# Fitting a nanobody to strands flanked by charged loops

A surface that mixes oily side chains, acidic groups and exposed backbone poses a chemical problem: a binder must cover the nonpolar parts while replacing the hydrogen bonds that the polar parts make with water. The site here was such a surface, on a C2H2-type domain-containing protein from Caballeronia, and the binder was a nanobody. All structures and outcomes below were computed, and none came from an assay.

Target sequence: MDTVLSDQFECFHCRKTFGGGVYEIVHERCRLHFEERVPYVESLNLRGLECYCSRACLESRVDRVMAREKIPVTHPGPDRIANCSICRTPVDRTEVHHAYLATLSEPLDDVTWDTLQTEYLAVLCKTCGR

Starting nanobody: QVQLQESGGGLVQAGGSLRLSCAGSGRTFSKYLLAWFRQAPGKEREFVSSITAGDGATVYRDSVKGRFTIARDNAANAVYLQMNSLKPEDTAVYYCAAISEETLQAYWGQGTQVTVSS

Modelled complex:
Amino acid sequence: MDTVLSDQFECFHCRKTFGGGVYEIVHERCRLHFEERVPYVESLNLRGLECYCSRACLESRVDRVMAREKIPVTHPGPDRIANCSICRTPVDRTEVHHAYLATLSEPLDDVTWDTLQTEYLAVLCKTCGR
Amino acid sequence: QVQLQESGGGLVQAGGSLRLSCAGSGRTFSKYLLAWFRQAPGKEREFVSSITAGDGATVYRDSVKGRFTIARDNAANAVYLQMNSLKPEDTAVYYCAAISEETLQAYWGQGTQVTVSS
Repeated sequence: MDTVLSDQFECFHCRKTFGGGVYEIVHERCRLHFEERVPYVESLNLRGLECYCSRACLESRVDRVMAREKIPVTHPGPDRIANCSICRTPVDRTEVHHAYLATLSEPLDDVTWDTLQTEYLAVLCKTCGR
Repeated sequence: QVQLQESGGGLVQAGGSLRLSCAGSGRTFSKYLLAWFRQAPGKEREFVSSITAGDGATVYRDSVKGRFTIARDNAANAVYLQMNSLKPEDTAVYYCAAISEETLQAYWGQGTQVTVSS
């Protein structure tokens, strides 16, 4: 296996080039599935907003990125039902909805990635996520 | 680029057996809950079986319990589904999945067709 984990990203905060683990702020159109004891998230569309070399760099940028997106950061919990970060109506996560997430991913090879951590910054109902 | 690769599907007579395999190319299976799902034409994808990462606990859909056996082989980076006493209603595309129990991220194969004739 070639070790092609070279510095191929530029951190949006500190502007250093980096490789390996990537912190990101992403927007995702998704829904949660419950299949008999095997819950999982179905991603319908994913848009990477910014990437960073460290958690600290991501944390330095969250408020600016979310203000640019015009989305309040509400840190919704893990429950099936969460309030929309904008209109506060209940969102059933098993229906199509939108989420903003902070993630950590690492490359397993030059095309394969593993998401190690996710943190919800906001959840939006279908109407507010348009 | 296919990250999970199913194999072993095919055409079989009712009452027959097949063994499906799924290789975790580029992905270390030992960290994940491994599962098989299936989808028949015109139907929603449905759960078939799973095996946990930690204690290897298994779960089966009621309609396959006693006929299907899931097994993981972490050294081979693979998961298997032994399907015995196959019925025409088992006809479907079978998908393997690796699911993070921490993030709920699911990684899917492309599927393998199983067709059971009467």

Residues are numbered sequentially along each chain, not by an antibody scheme. The site included target strand residues Y40, V41 and W113 through T118, with loops at E35 through P39 and around L108. Each step edited the incumbent, the best design so far, and was compared with it.

## Contacts across the three CDRs

Step 1 combined V59L in CDR2 with T103L and L104K in CDR3, and predicted binding was much weaker. T103 had rested against target Q117 and T118, while L104 had covered target P39, Y40 and V41 and paired its backbone with V41. The variant had no reliable pose. A charged lysine on that nonpolar patch was a plausible cause, though it was not tested alone.

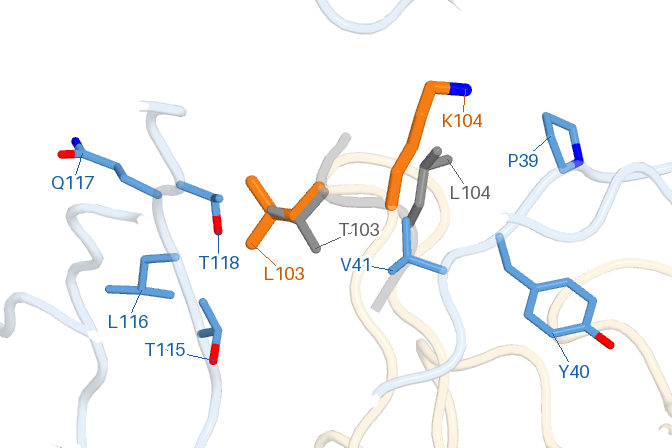
Binder edits L104K and T103L near target P39–V41 and T115–T118, with old side chains gray, new ones orange and target residues blue. Dashes in these pictures mark polar contacts in a single prediction; a bond that most other predictions lack is treated as absent in the text.

Step 2 made R27Y and L33F in CDR1 and S50T in CDR2. The modelled interface deteriorated sharply. R27 had reached target L108, the W113 backbone and the D114 carboxylate, while L33 lay against target V38 and S50 grazed it. All three replacements added width, but without a dependable pose, crowding remained a guess.

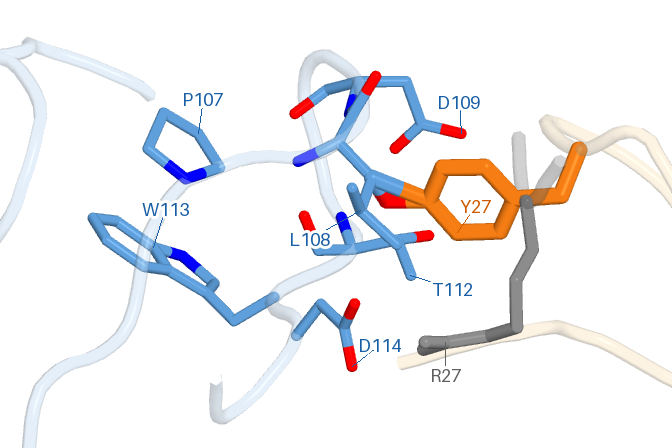
Binder edit R27Y near target L108, W113 and D114.

With L33V, V59I and Y107T, the step 3 design was predicted to bind far more weakly. I59 gained packing on target R37, but V33 only brushed V38. In CDR3, Y107 had hydrogen-bonded to target D114 and the T115 backbone, whereas threonine, presumably too short, held no lasting contact. Binder R27 also lost its bond to W113.

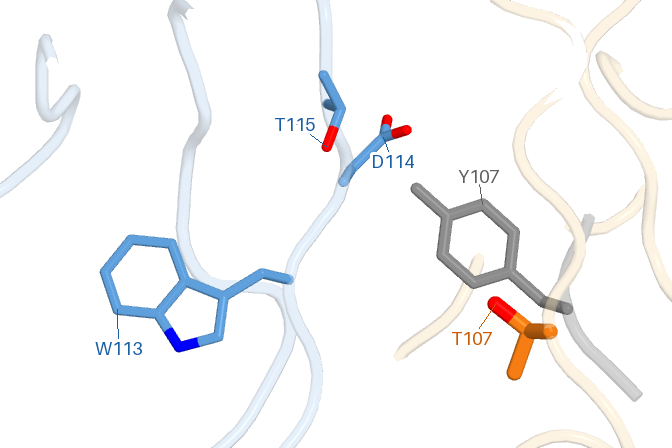
Binder edit Y107T beside target W113, D114 and T115.

Step 4 introduced R27N and Y32D in CDR1 and I99Y in CDR3, and predicted binding was again much weaker. No pose could be trusted. Y32 had hydrogen-bonded to target D114, and I99 had sat against target Y40. Removing a positive charge and adding a negative one near D114 may have caused repulsion, and the bulkier Y99 may not have fitted.

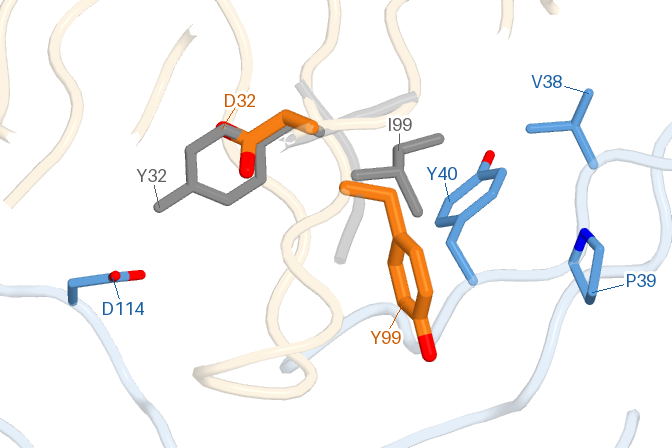
Binder edits I99Y and Y32D near target V38, Y40 and D114, with the variant laid onto the earlier design's pose.

## CDR3 along the target strands

In step 5, V59A and Y107K weakened predicted binding. A59 barely reached target R37. Lysine might seem a natural partner for target D114, yet K107 bonded to the W113 backbone instead, and the tyrosine's bonds were gone. Binder R27 lost its links to W113 and D114 as well.

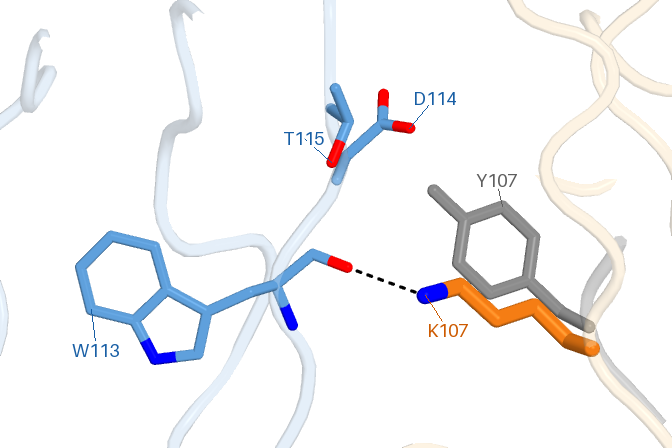
Binder edit Y107K near target W113, D114 and T115.

Step 6 tried V59A, S100N and Y107H, and the modelled interface improved. Histidine kept a hydrogen bond to target D114 with a smaller ring, A59 packed on R37, and N100 lightly touched T115. Binder T103 gained a bond to the T115 backbone and contact with L116, and framework F37 reached V38. R27 lost the same links as in step 5, so they were evidently dispensable here. No single edit could be credited, and all three entered the incumbent.

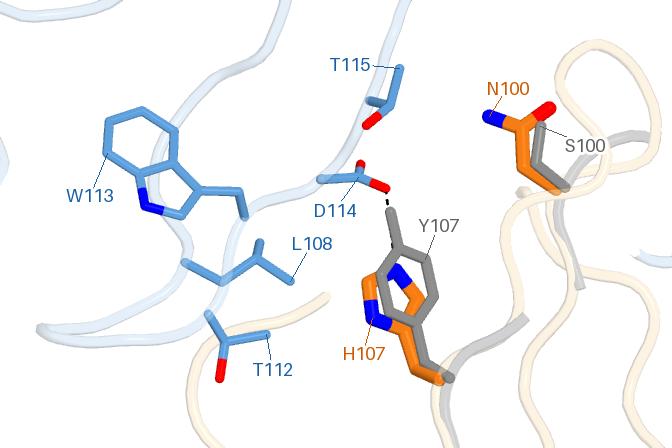
Binder edits Y107H and S100N near target W113, D114 and T115.

Step 7, with K31S in CDR1 and L104P and Q105L in CDR3, gave far weaker predicted binding. The variant could not be placed with confidence. Each edit removed a polar group from the interface: serine cannot form K31's salt bridge with target D114, proline lacks the backbone NH that could pair with V41, and leucine cannot reproduce Q105's hydrogen bonds to the W113 and T115 backbone.

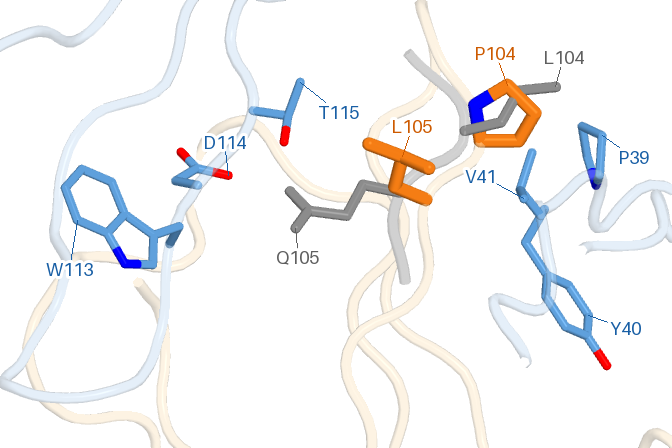
Binder edits Q105L and L104P near target P39–V41 and W113–T115, with the variant laid onto the earlier design's pose.

Step 8 made Q105V alone, and the design was predicted to bind more weakly. Valine still lay against target T115, but the hydrogen bonds to the W113 and T115 backbone disappeared. This suggested that the strand needed a polar partner here, and that packing alone was insufficient.

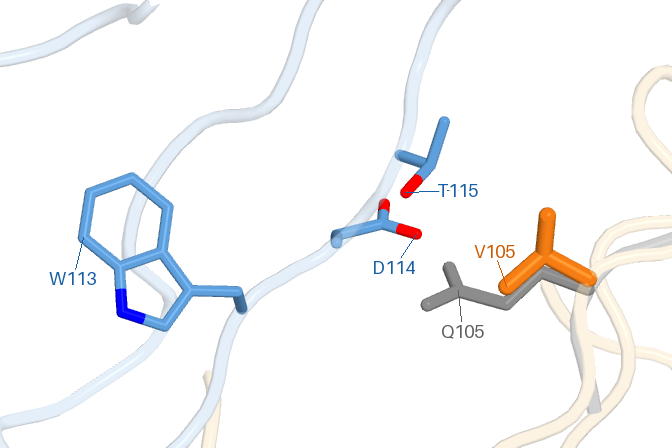
Binder edit Q105V against target W113, D114 and T115.

After I99M and T103V in step 9, the modelled interface deteriorated greatly. Methionine covered target V38 and Y40 as isoleucine had. Valine has nearly threonine's shape but no hydroxyl, and position 103 lost its bond to the T115 backbone and its contact with L116. New bonds from binder N100 and Q105 to T115 did not compensate. The missing hydroxyl was the likelier cause, although the flexible methionine could have contributed.

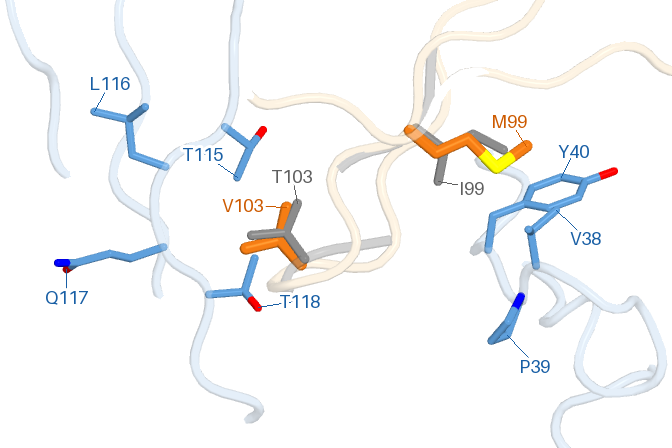
Binder edits T103V and I99M near target V38, Y40 and T115–T118.

## CDR1 and the target loops

Step 10 paired G26R with R27L, and predicted binding became stronger. Both CDR1 positions had been only skimming the target loop around L108. Now both packed on L108, and R26 also hydrogen-bonded to its backbone. Leucine suits an exposed hydrophobic residue, while arginine offers a nonpolar stem with a hydrogen-bonding tip. The pair was carried forward, with their separate contributions unknown.

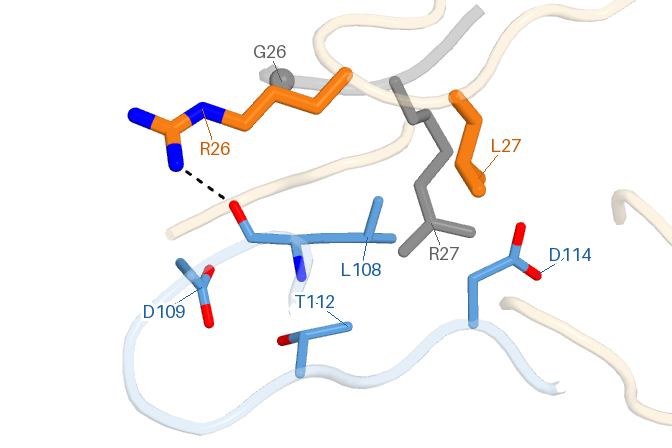
Binder edits R27L and G26R near target L108, D109 and T112.

The single edit L33N in step 11 produced a design predicted to bind more tightly. Leucine had packed on target V38, whereas asparagine only brushed R37 and V38. The gains came nearby: binder A35 met V38, F47 met E35, and S50 bonded to the E36 backbone. A more compact, polar side chain may have let this charged loop settle against the nanobody. N33 joined the incumbent.

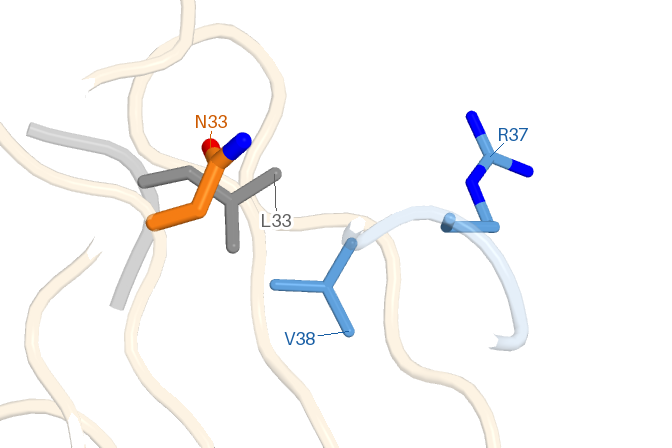
Binder edit L33N beside target R37 and V38.

Step 12 combined L27A with the CDR2 edit A57Q, and predicted binding was weaker. A27 still touched target L108, though alanine offers less surface. A57 had packed on target R37, but glutamine found no stable contact. Binder Q1 also left D109, and a salt bridge gained between binder K31 and target D114 did not offset the losses. Either edit could have been responsible.

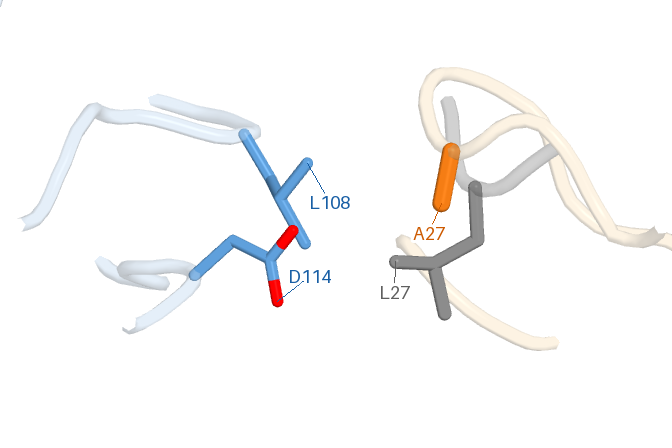
Binder edit L27A near target L108 and D114.

## CDR3 around target D114, V41 and T115

Step 13 restored tyrosine with H107Y, and the modelled interface deteriorated severely. Tyrosine bonded to target D114 and added a bond to the W113 backbone, but lacked histidine's packing on D114. Binder Q1 and Q3 lost their packing on D109 and L108, and Q105 traded packing on T115 for a hydrogen bond. The longer side chain probably disturbed its neighbors, showing how a design can gain hydrogen bonds and still fit worse.

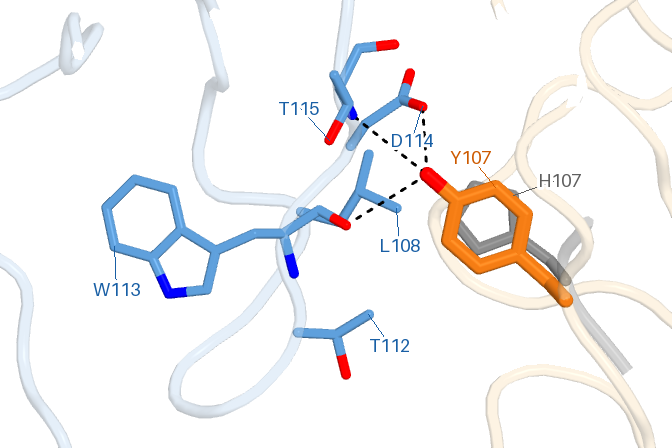
Binder edit H107Y near target L108, W113 and D114.

Step 14, L104M, left predicted binding essentially unchanged. Methionine preserved the packing on target P39, Y40 and V41 and the backbone pairing with V41, and also reached target L32. Meanwhile, V38 gained contact with binder N33 but lost A35 and F47. The position apparently tolerated another flexible hydrophobic residue, and the incumbent kept leucine.

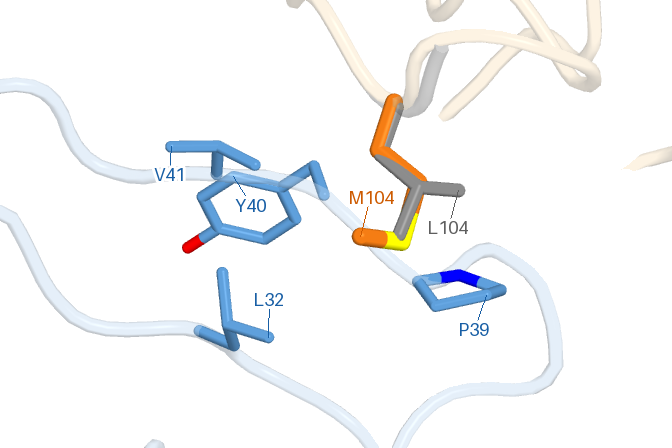
Binder edit L104M against target L32, P39, Y40 and V41.

Step 15 joined Q105E to H107Y, and the variant was predicted to bind much more weakly. Glutamate bonded to target T115 but lost glutamine's backbone bonds and packing, perhaps because it cannot donate hydrogen bonds and sat near acidic D114. Y107 bonded to D114, while binder Q1, Q3 and R26 lost packing on the L108 loop. Since H107Y alone had caused a large decline, glutamate's share was uncertain.

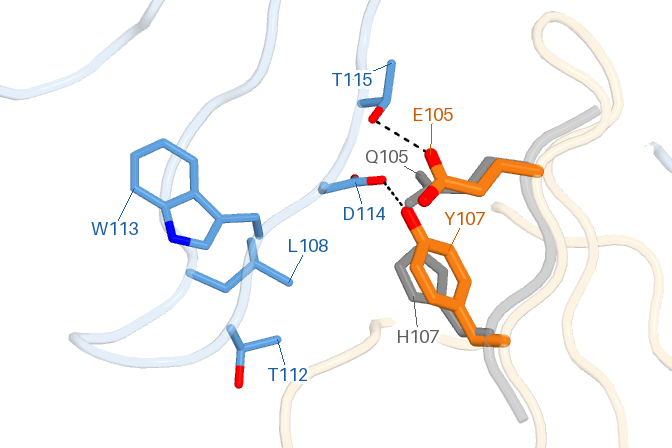
Binder edits H107Y and Q105E near target L108 and W113–T115.

In step 16, T103H made predicted binding weaker. Histidine touched target L101, T115 and T118, but gave up threonine's bond to the T115 backbone and its contacts with L116 and Q117. Binder N100 gained bonds to D114 and T115, while packing on V38 and V41 thinned. Together with step 9, this suggested that the position needed both small size and a hydroxyl.

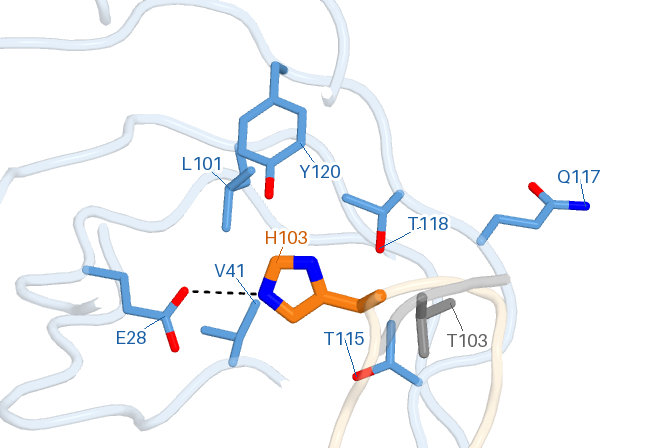
Binder edit T103H near target L101, T115, Q117 and T118.

## The whole interface

The best design was the incumbent from step 11, carrying G26R, R27L, L33N, V59A, S100N and Y107H. Its interface was confidently modelled, and its predicted binding was far stronger than that of the start.

Final nanobody: QVQLQESGGGLVQAGGSLRLSCAGSRLTFSKYNLAWFRQAPGKEREFVSSITAGDGATAYRDSVKGRFTIARDNAANAVYLQMNSLKPEDTAVYYCAAINEETLQAHWGQGTQVTVSS

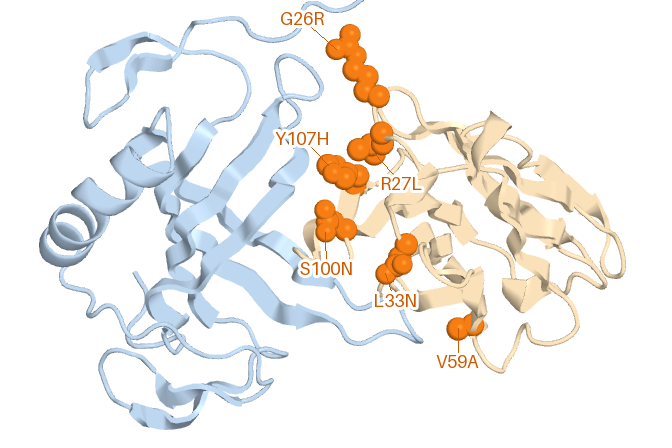
The final complex, with the target pale blue, the binder pale orange and side chains that differ from the start as orange spheres.

The predictions favored a CDR3 that was hydrophobic toward one target strand and polar toward the other. Binder I99, L104, A106 and framework F37 and W108 surrounded target Y40, with leucine or methionine at 104 and its backbone paired with V41. Along target W113 through T118, they favored a small hydroxyl at binder 103, a neutral amide at 105 and histidine at 107, which joined Y32 in bonding to D114.

At the flanks, the predictions favored binder R26 and L27 against target L108, a compact polar residue at 33, and alanines at 57 and 59 against target R37, which also formed a salt bridge with binder D55. They disfavored tyrosine in place of H107, valine at 105 and histidine at 103. On the less certain evidence of combined edits, they also argued against lysine or proline at 104, nonpolar residues at 103, and acidic side chains facing target D114.